Designing an antibody Fv against a pyridoxamine kinase domain protein

The target is a pyridoxamine kinase domain protein, with this sequence: MVKHLARAGYSRDRFEMLLVTADEAWHISRPLVDFGMRQPVGVGDVTSGLLLVKLLQGATLQEALEHVTAAVYEIMVTTKAMQEYELQVVAAQDRIAKPEHDFSATKL

The binder is an antibody Fv with a heavy chain (HC) and a light chain (LC), starting as: VH: EVQLVESGGGLVQPGGSLRLSCAASGFTFSDYPMHWVRQATGKGLEWVSGINVLGIAAYPDSVKGRFTISRENAKNSLYLQMNSLRAGDTAVYYCARLVSGFYTKKTGRDVWGQGTTVTVSS VL: DIQMTQSPSTLSASVGDRVTITCRASQSDILGVAWYQQKPGKAPKLLIYKDDRLQSGVPSRFSGSGSGTEFTLTISSLQPDDFATYYCKQYNFEYTFGQGTKVEIK

Co-folded model of the target and the binder:
């Protein structure tokens, strides 16, 4: 079972996460979407919620982590493009289901 | 090498019960949803149960209420408890790790066991 | 349960023919479709996953297409190794196989 999902390290241009289970750790990164002084809230909750949904739908741990990373990236890009600070989940909803970007998780 | 080995098949009378087991090796079992698929002689493939990485099970109507899938991640084992067996349940039963529709970049491979035969007959 | 209906049930074809097999889902909320090849006495072999993605090691003459409720497996030029039974399978964790299409030599 997933024991830990959290941001790993800090970089000016990458957002990195670790997913830790009893047996394994997985690392993934995406481009950082920077909003300057005011950052959107709820990214962690959306990430955790989407991860749960994908696992319930029958994804492997790797697939769920990769899908969720891509989906959250689409939400962040959409939110920034709309010049909003509340996450634009509805506006991005088609890309949450079928993200246009691919990110690969690496088993540590 | 990735391997799935089924056991527990046999001859049983209608109304009886059997428990199938599947031993997994060569991969991190807890990372994967797992499935049972059956095929009667000369017939098509029928999915009979699946269990996701959270341990939540699903069944088609044909076996719901009679079959129970379970997993023991610590033992790399998958099980199928089959109750109230009927002649129509006669088939070869495969334990399977099936490629899901979520692979975005990587090609996965199905892993199928050799199957165990269940015969439901008077 | 989501039903997957394949057509045709049996198809006679010659080497070199273009072969098309169709699968229709009873509902549009599936996560995708995979295609399998099975020969007698063997476990099924995955050909196509996620509607149109070719599995590693599968020849490029196999392709998948479709969306919504209608999905197609195409073999662009049938080869002797391709005479087999083909199944579609829908993903929604609650998987459903089609009834199969037997491709026979004409």
């Amino acid at each position: 079972m997933v024991k830990h999902l959290a941001r790993a390290g800090y970089s000016r241009d990458r957002f990195e996460m670790l997913l830790v289970t009893a047996d394994e750790a997985w690392h993934i990164s995406r481009p950082l979407v920077d909003f300057g002084m005011r950052q959107p809230v709820g990214v962690g909750d959306v990430t955790s919620g989407l991860l749960l949904v994908k696992l319930l739908q029958g994804a492997t741990l790797q697939e769920a982590l990769e899908h969720v990373t891509a989906a959250v990236y689409e939400i962040m890009v959409t939110t920034k493009a709309m010049q909003e600070y509340e996450l634009q989940v509805v506006a991005a909803q088609d890309r949450i289901a079928k993200p246009e970007h691919d990110f690969s998780a690496t088993k540590l | 090498e990735v391997q799935l080995v089924e056991s527990g098949g046999g001859l049983v009378q209608p109304g009886g019960s059997l428990r199938l087991s599947c031993a997994a090796s060569g991969f991190t079992f807890s990372d994967y949803p797992m499935h049972w698929v059956r095929q009667a002689t000369g017939k098509g493939l029928e999915w009979v149960s699946g269990i996701n990485v959270l341990g939540i099970a699903a069944y088609p109507d044909s076996v719901k209420g009679r079959f129970t899938i379970s997993r023991e991640n610590a033992k790399n084992s998958l099980y199928l408890q089959m109750n109230s067996l009927r002649a129509g349940d006669t088939a070869v039963y495969y334990c399977a790790r099936l490629v899901s529709g979520f692979y975005t970049k990587k090609t996965g491979r199905d892993v199928w066991g050799q199957g165990t035969t269940v015969t439901v007959s008077s | 349960d989501i039903q997957m209906t394949q057509s045709p049930s049996t198809l006679s074809a010659s080497v070199g023919d273009r072969v098309t097999i169709t699968c229709r889902a009873s509902q549009s909320d599936i996560l995708g479709v995979a295609w399998y090849q099975q020969k007698p006495g063997k476990a099924p072999k995955l050909l196509i996953y996620k509607d149109d993605r070719l599995q590693s090691g599968v020849p490029s003459r196999f392709s998948g297409s479709g969306s919504g409720t209608e999905f197609t497996l195409t073999i662009s030029s049938l080869q002797p190794d391709d005479f087999a039974t083909y199944y579609c399978k829908q993903y929604n964790f609650e998987y459903t196989f089609g009834q199969g299409t037997k491709v026979e030599i004409k």

The site centres on target residues K54 to E63, where a short loop, G58 to T60, joins two helices. The three HC binding loops, CDR-H1 to CDR-H3, make most of the starting contacts, while the LC touches target Q57. Numbering runs sequentially along each chain and follows no antibody scheme.

All structures and binding changes here are computed, not measured in the lab. Each step makes one or more replacements in the best design so far, called the template.

Step 1. As a variant of the template, HC S100L is predicted to be an equally effective binder. This CDR-H3 serine hydrogen-bonds to target E63, whereas leucine rests against target G58, and HC F102 also loses its contact with E63. The serine's bond appears dispensable, or the new packing offsets its loss.

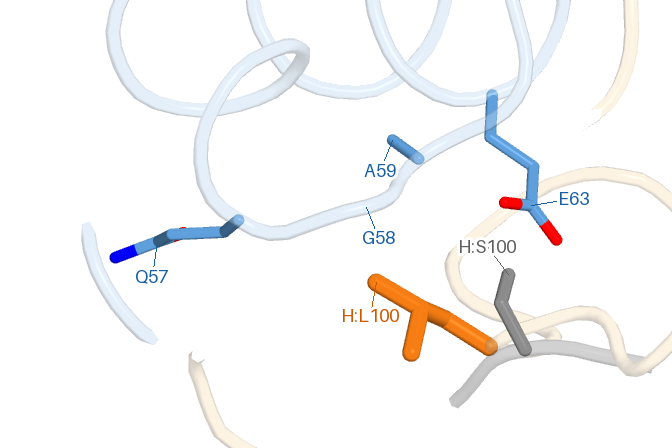
HC S100L beside target Q57, G58, A59 and E63, with the old side chain gray, the new one orange and target residues blue. In every panel, a dashed line is a polar contact in that particular model; the description keeps to bonds found in a majority of the models.

Step 2. The HC Y103R variant is expected to keep the template's affinity. The tyrosine, in CDR-H3, only grazes target E63. Arginine could in principle pair with that acid, but it merely brushes target P99, trading one marginal contact for another.

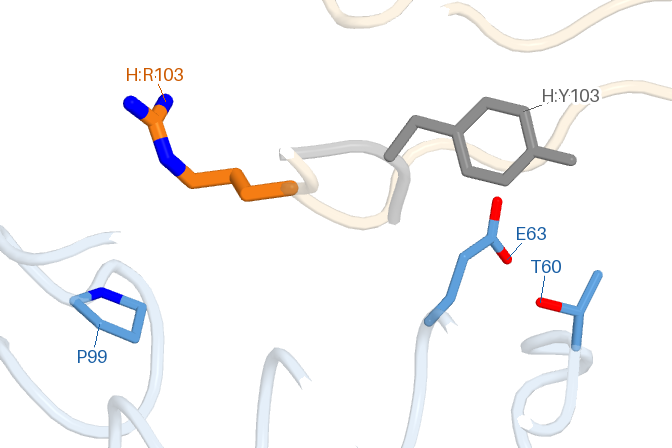
HC Y103R with target T60, E63 and P99.

Step 3. When it comes to HC N52G, predicted binding gets far worse. The asparagine in CDR-H2 hydrogen-bonds to the backbone of target L56, and the variant cannot be placed reliably on the target. Glycine has no side chain to make that bond and may also loosen the loop.

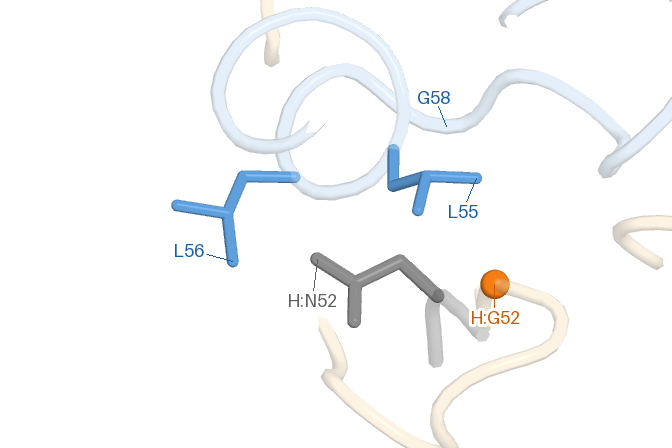
HC N52G with target L55, L56 and G58.

Step 4. As a result of HC L54T and HC F102Y, computed affinity decreases sharply. In the template, the CDR-H2 leucine lies against target M1, L55 and L56, while the CDR-H3 phenylalanine covers target K54, Q57 to A59, and E63. The variant has no dependable pose. Both replacements bring a hydroxyl into a packed surface, which may be costly, but neither can be blamed alone.

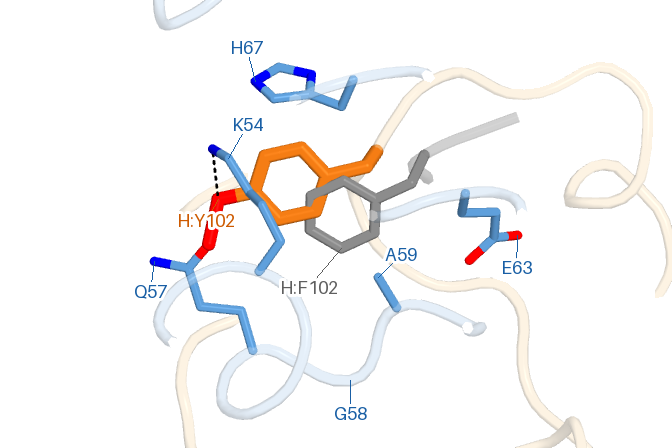
HC F102Y with target K54, Q57, G58, A59, E63 and H67.

Step 5. As for HC P33W, the Fv ends up binding far worse in the prediction. This CDR-H1 proline sits against target G58 and T60, directly on the central loop. The variant's placement is uncertain, but tryptophan plausibly needs more room than this close approach allows.

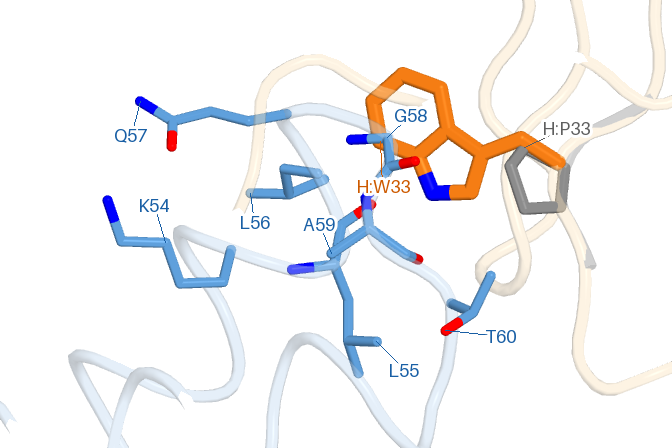
HC P33W laid onto the template's pose, with target residues K54 to T60.

Step 6. As a variant of the template, LC F93Y is modelled as an equally good binder. The CDR-L3 ring keeps its contact with target Q57 and now reaches target L56 too. The hydroxyl seems tolerated, with no evident benefit from the extra contact.

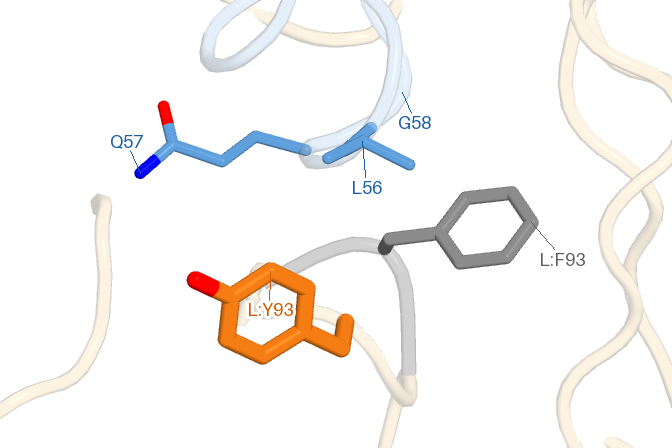
LC F93Y with target L56, Q57 and G58.

Step 7. The HC P33L variant is predicted to lose much of its affinity. Proline's fit against target G58 and T60 again gives way to an uncertain pose. Since leucine is much smaller than tryptophan, the position may need proline's compactness, its backbone rigidity, or both.

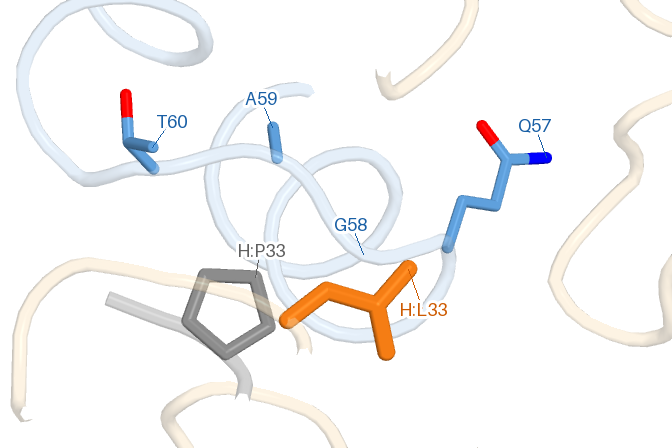
HC P33L with target Q57, G58, A59 and T60.

Step 8. Now, when it comes to HC Y103T, predicted binding gets better. Threonine, like tyrosine, only skims target E63, and the changes lie elsewhere in CDR-H3. HC K106 gains a salt bridge to target E66 and a hydrogen bond to target S104. HC F102 exchanges target G58 for H67, and HC S100 loses its bond to target E63. The smaller side chain probably lets the loop settle differently. This variant becomes the template.

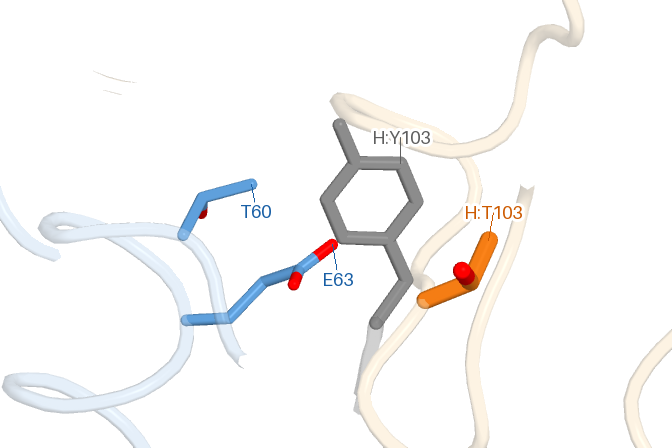
HC Y103T with target T60 and E63.

Step 9. As a result of HC S100V, HC F102L and LC L31Y, modelled affinity decreases. The valine and the CDR-L1 tyrosine make only glancing contacts, like their predecessors. Leucine keeps most of the phenylalanine's partners and adds a backbone hydrogen bond to target H67, but loses target Q57. HC T103, T104 and K105 gain contacts with target H67 or D102, while HC K106 loses its links to target E66 and S104. Losing the ring or the salt bridge could matter, but the replacements cannot be separated.

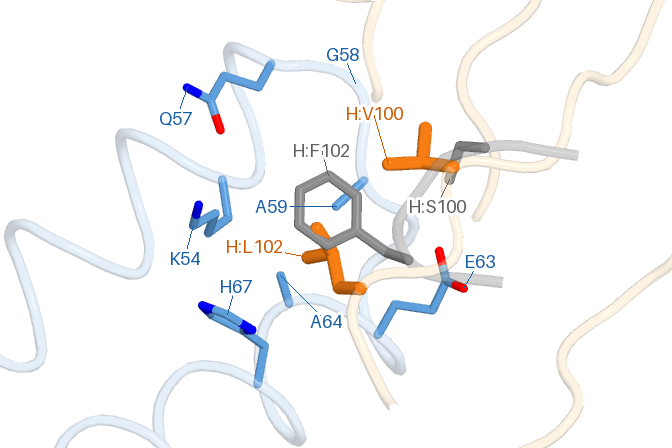
HC F102L and HC S100V with target K54, Q57 to A59, E63, A64 and H67.

Step 10. As for HC T107S with HC R109K, both in CDR-H3, the Fv is expected to bind about as well as before. Serine keeps threonine's hydrogen bond and packing with target E63, though it gives up target Q62, and HC F102 slips off target H67. Neither arginine nor lysine steadily touches the target. The retained hydroxyl may explain why so little changes.

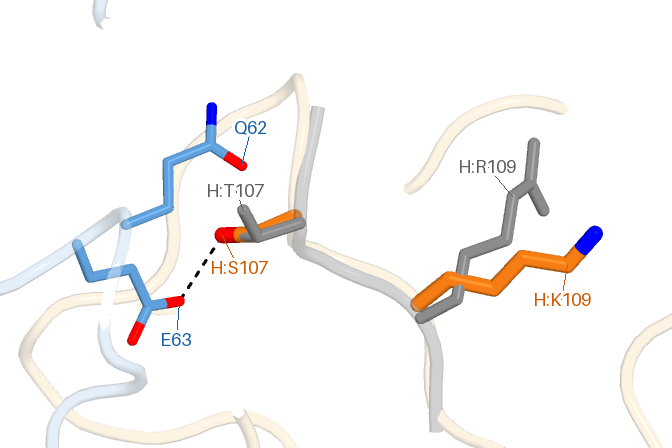
HC T107S and HC R109K with target Q62 and E63.

Step 11. As a variant of the template, HC V53Y is a comparable binder in the prediction. In CDR-H2, tyrosine keeps valine's contact with target L55 and extends to target L61, but HC D31 loses its backbone hydrogen bond with that same L61. Gain and loss may cancel.

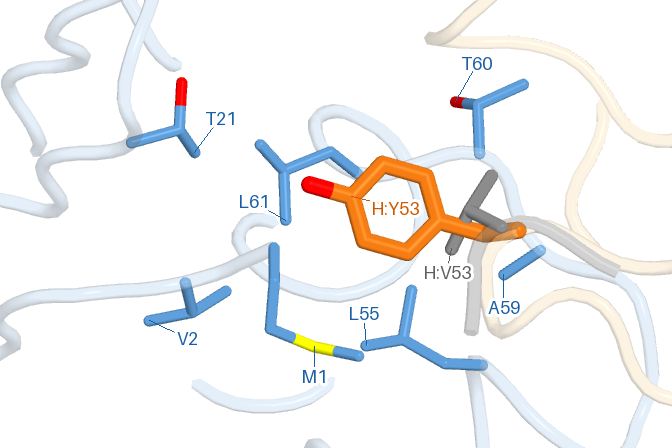
HC V53Y with target M1, V2, T21, L55 and A59 to L61.

Step 12. The LC F93Q variant is predicted to keep the template's affinity. Phenylalanine leans on target L56 in this template, whereas glutamine finds no lasting partner. Together with step 6, this suggests that the ring contributes little.

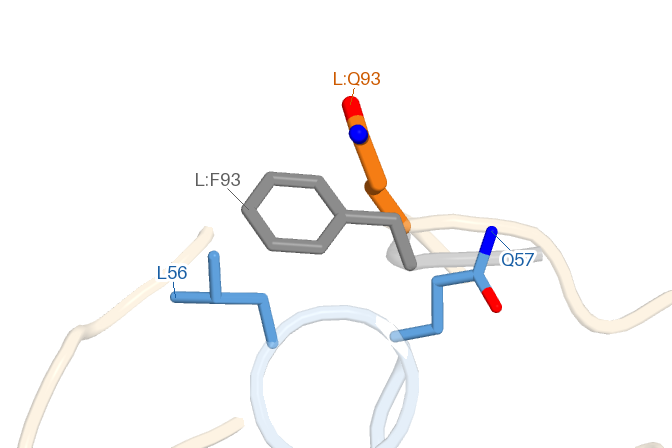
LC F93Q with target L56 and Q57.

Step 13. When it comes to HC P33L with HC L54V, computed binding gets far worse. The template's proline touches target G58, A59 and T60, and its leucine touches target L55 and L56. The variant yields no trustworthy pose. HC P33L was very damaging alone in step 7 and could account for this result, leaving valine's effect unknown.

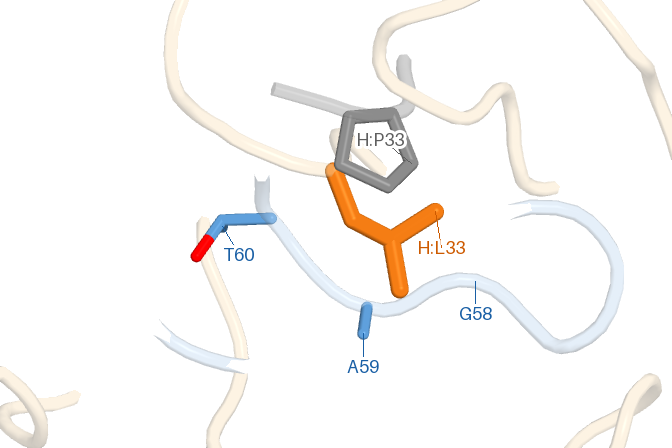
HC P33L with target G58, A59 and T60.

Step 14. As a result of HC S100T and HC G108Y, both in CDR-H3, predicted affinity increases. Where serine only brushed target G58 and E63, threonine hydrogen-bonds to E63, and HC T103 now does too. Tyrosine lightly touches target T60, where glycine had no steady contact. HC V53 also reaches target T60, while HC P33 leaves target G58 and HC K106 loses its bonds to target E66 and S104. Hydroxyls gathering around the glutamate offer a plausible explanation, though neither replacement is tested alone. Both enter the template.

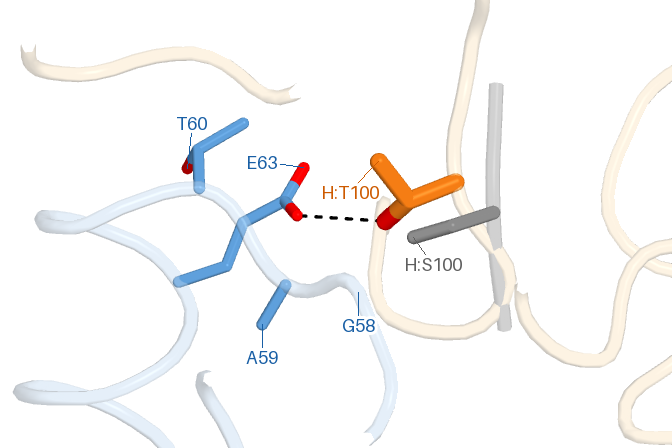
HC S100T with target G58, A59, T60 and E63.

Step 15. As for HC N52I, the Fv ends up binding worse in the model. Isoleucine rests against target L56 but cannot make asparagine's hydrogen bond to its backbone. As in step 3, that bond appears valuable, and nonpolar contact seems an incomplete substitute.

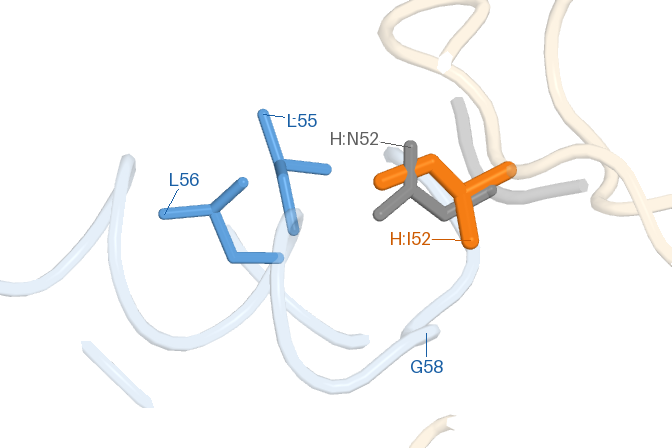
HC N52I with target L55, L56 and G58.

Step 16. As a variant of the template, HC N52T with HC L54Y is predicted to be a weaker binder. Threonine is polar but shorter than asparagine, and it misses the bond to target L56. Tyrosine keeps leucine's contacts with target L52, L55 and L56 but loses target M1. Nearby, HC I56 gains contact with target L56 and HC V53 leaves target T60. The missing hydrogen bond fits steps 3 and 15, although tyrosine may share responsibility.

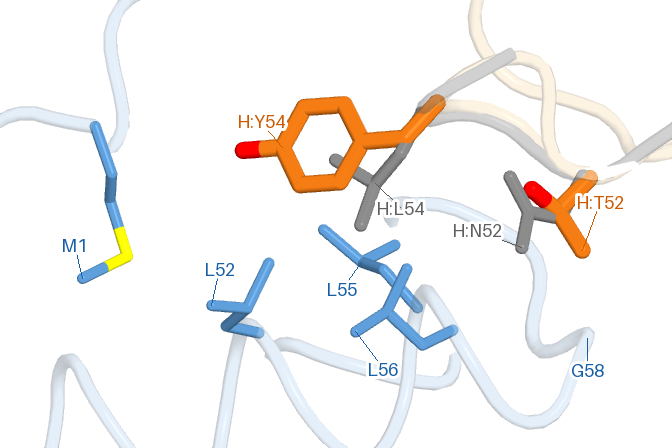
HC L54Y and HC N52T with target M1, L52, L55, L56 and G58.

Step 17. The HC S30A variant is expected to retain the template's affinity. The CDR-H1 serine hydrogen-bonds to target D23, while alanine makes no stable contact. A bond away from the centre of the site may add little because water can satisfy the same groups.

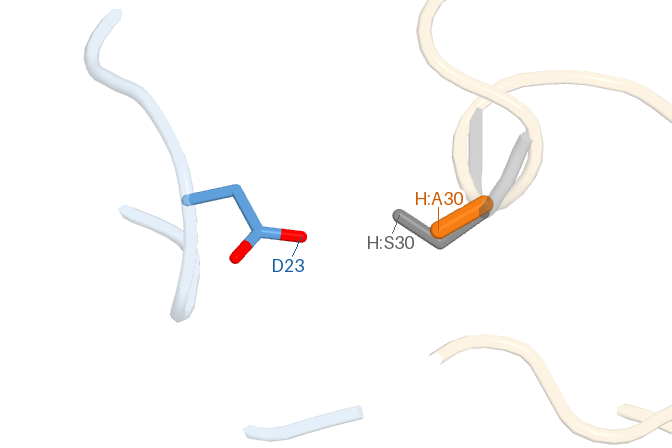
HC S30A with target D23.

Step 18. Now, when it comes to HC D31A, HC L54P and LC Y91N, predicted binding gets better. In CDR-H1, alanine removes a negative charge close to target E24 while preserving the packing and backbone hydrogen bond with target L61. Proline still meets target L55 and L56, though no longer M1 or L52, and may stiffen CDR-H2. LC position 91, in CDR-L3, has no steady target contact before or after, and LC F93 loses contact with target Q57. Relief of charge repulsion is an appealing explanation, but no replacement is isolated. All three are carried forward.

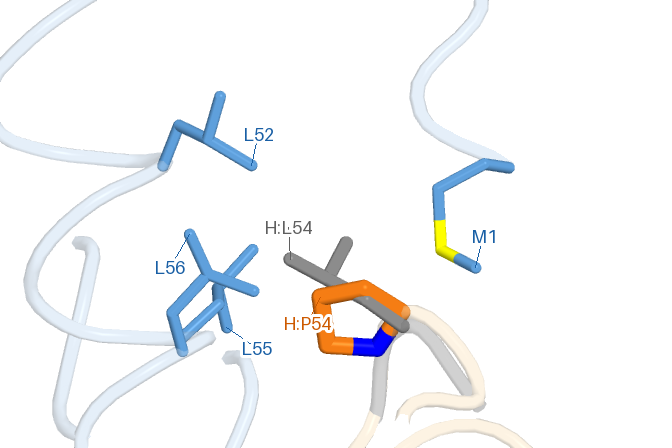
HC L54P with target M1, L52, L55 and L56.

The best design overall comes from step 18 and carries HC D31A, L54P, S100T, Y103T and G108Y, plus LC Y91N. It is predicted to bind far better than the starting Fv, and its interface is modelled with confidence.

Its sequence is: VH: EVQLVESGGGLVQPGGSLRLSCAASGFTFSAYPMHWVRQATGKGLEWVSGINVPGIAAYPDSVKGRFTISRENAKNSLYLQMNSLRAGDTAVYYCARLVTGFTTKKTYRDVWGQGTTVTVSS VL: DIQMTQSPSTLSASVGDRVTITCRASQSDILGVAWYQQKPGKAPKLLIYKDDRLQSGVPSRFSGSGSGTEFTLTISSLQPDDFATYYCKQNNFEYTFGQGTKVEIK

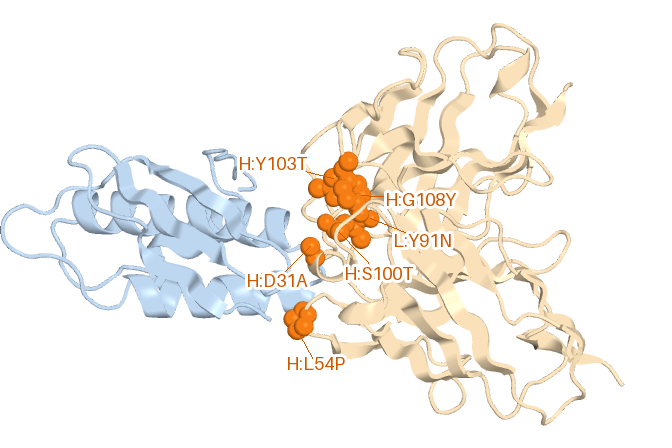
The whole final complex, with the target pale blue, the binder pale orange and side chains that differ from the start as orange spheres.

For this target, the predictions favor a close fit over the loop between the two helices. That means compact proline at HC 33 against target A59 and T60, and asparagine at HC 52 to bond with the backbone of target L56. The favored design also places nonpolar side chains at HC 53 and 54 on the patch formed by target L55 and L56, and keeps phenylalanine at HC 102, although positions 54 and 102 were only ever changed alongside others.

Around that core, the predictions favor small hydroxyl-bearing side chains near target E63, namely threonine at HC 100 and 103, and a small neutral residue at HC 31 near target E24. Of these, only HC T103 is supported by a single replacement. HC 30 and LC 93 look tolerant of change. The main things to avoid are bulk at HC 33, loss of the hydrogen bond from HC 52 and, more tentatively, a negative charge facing target E24.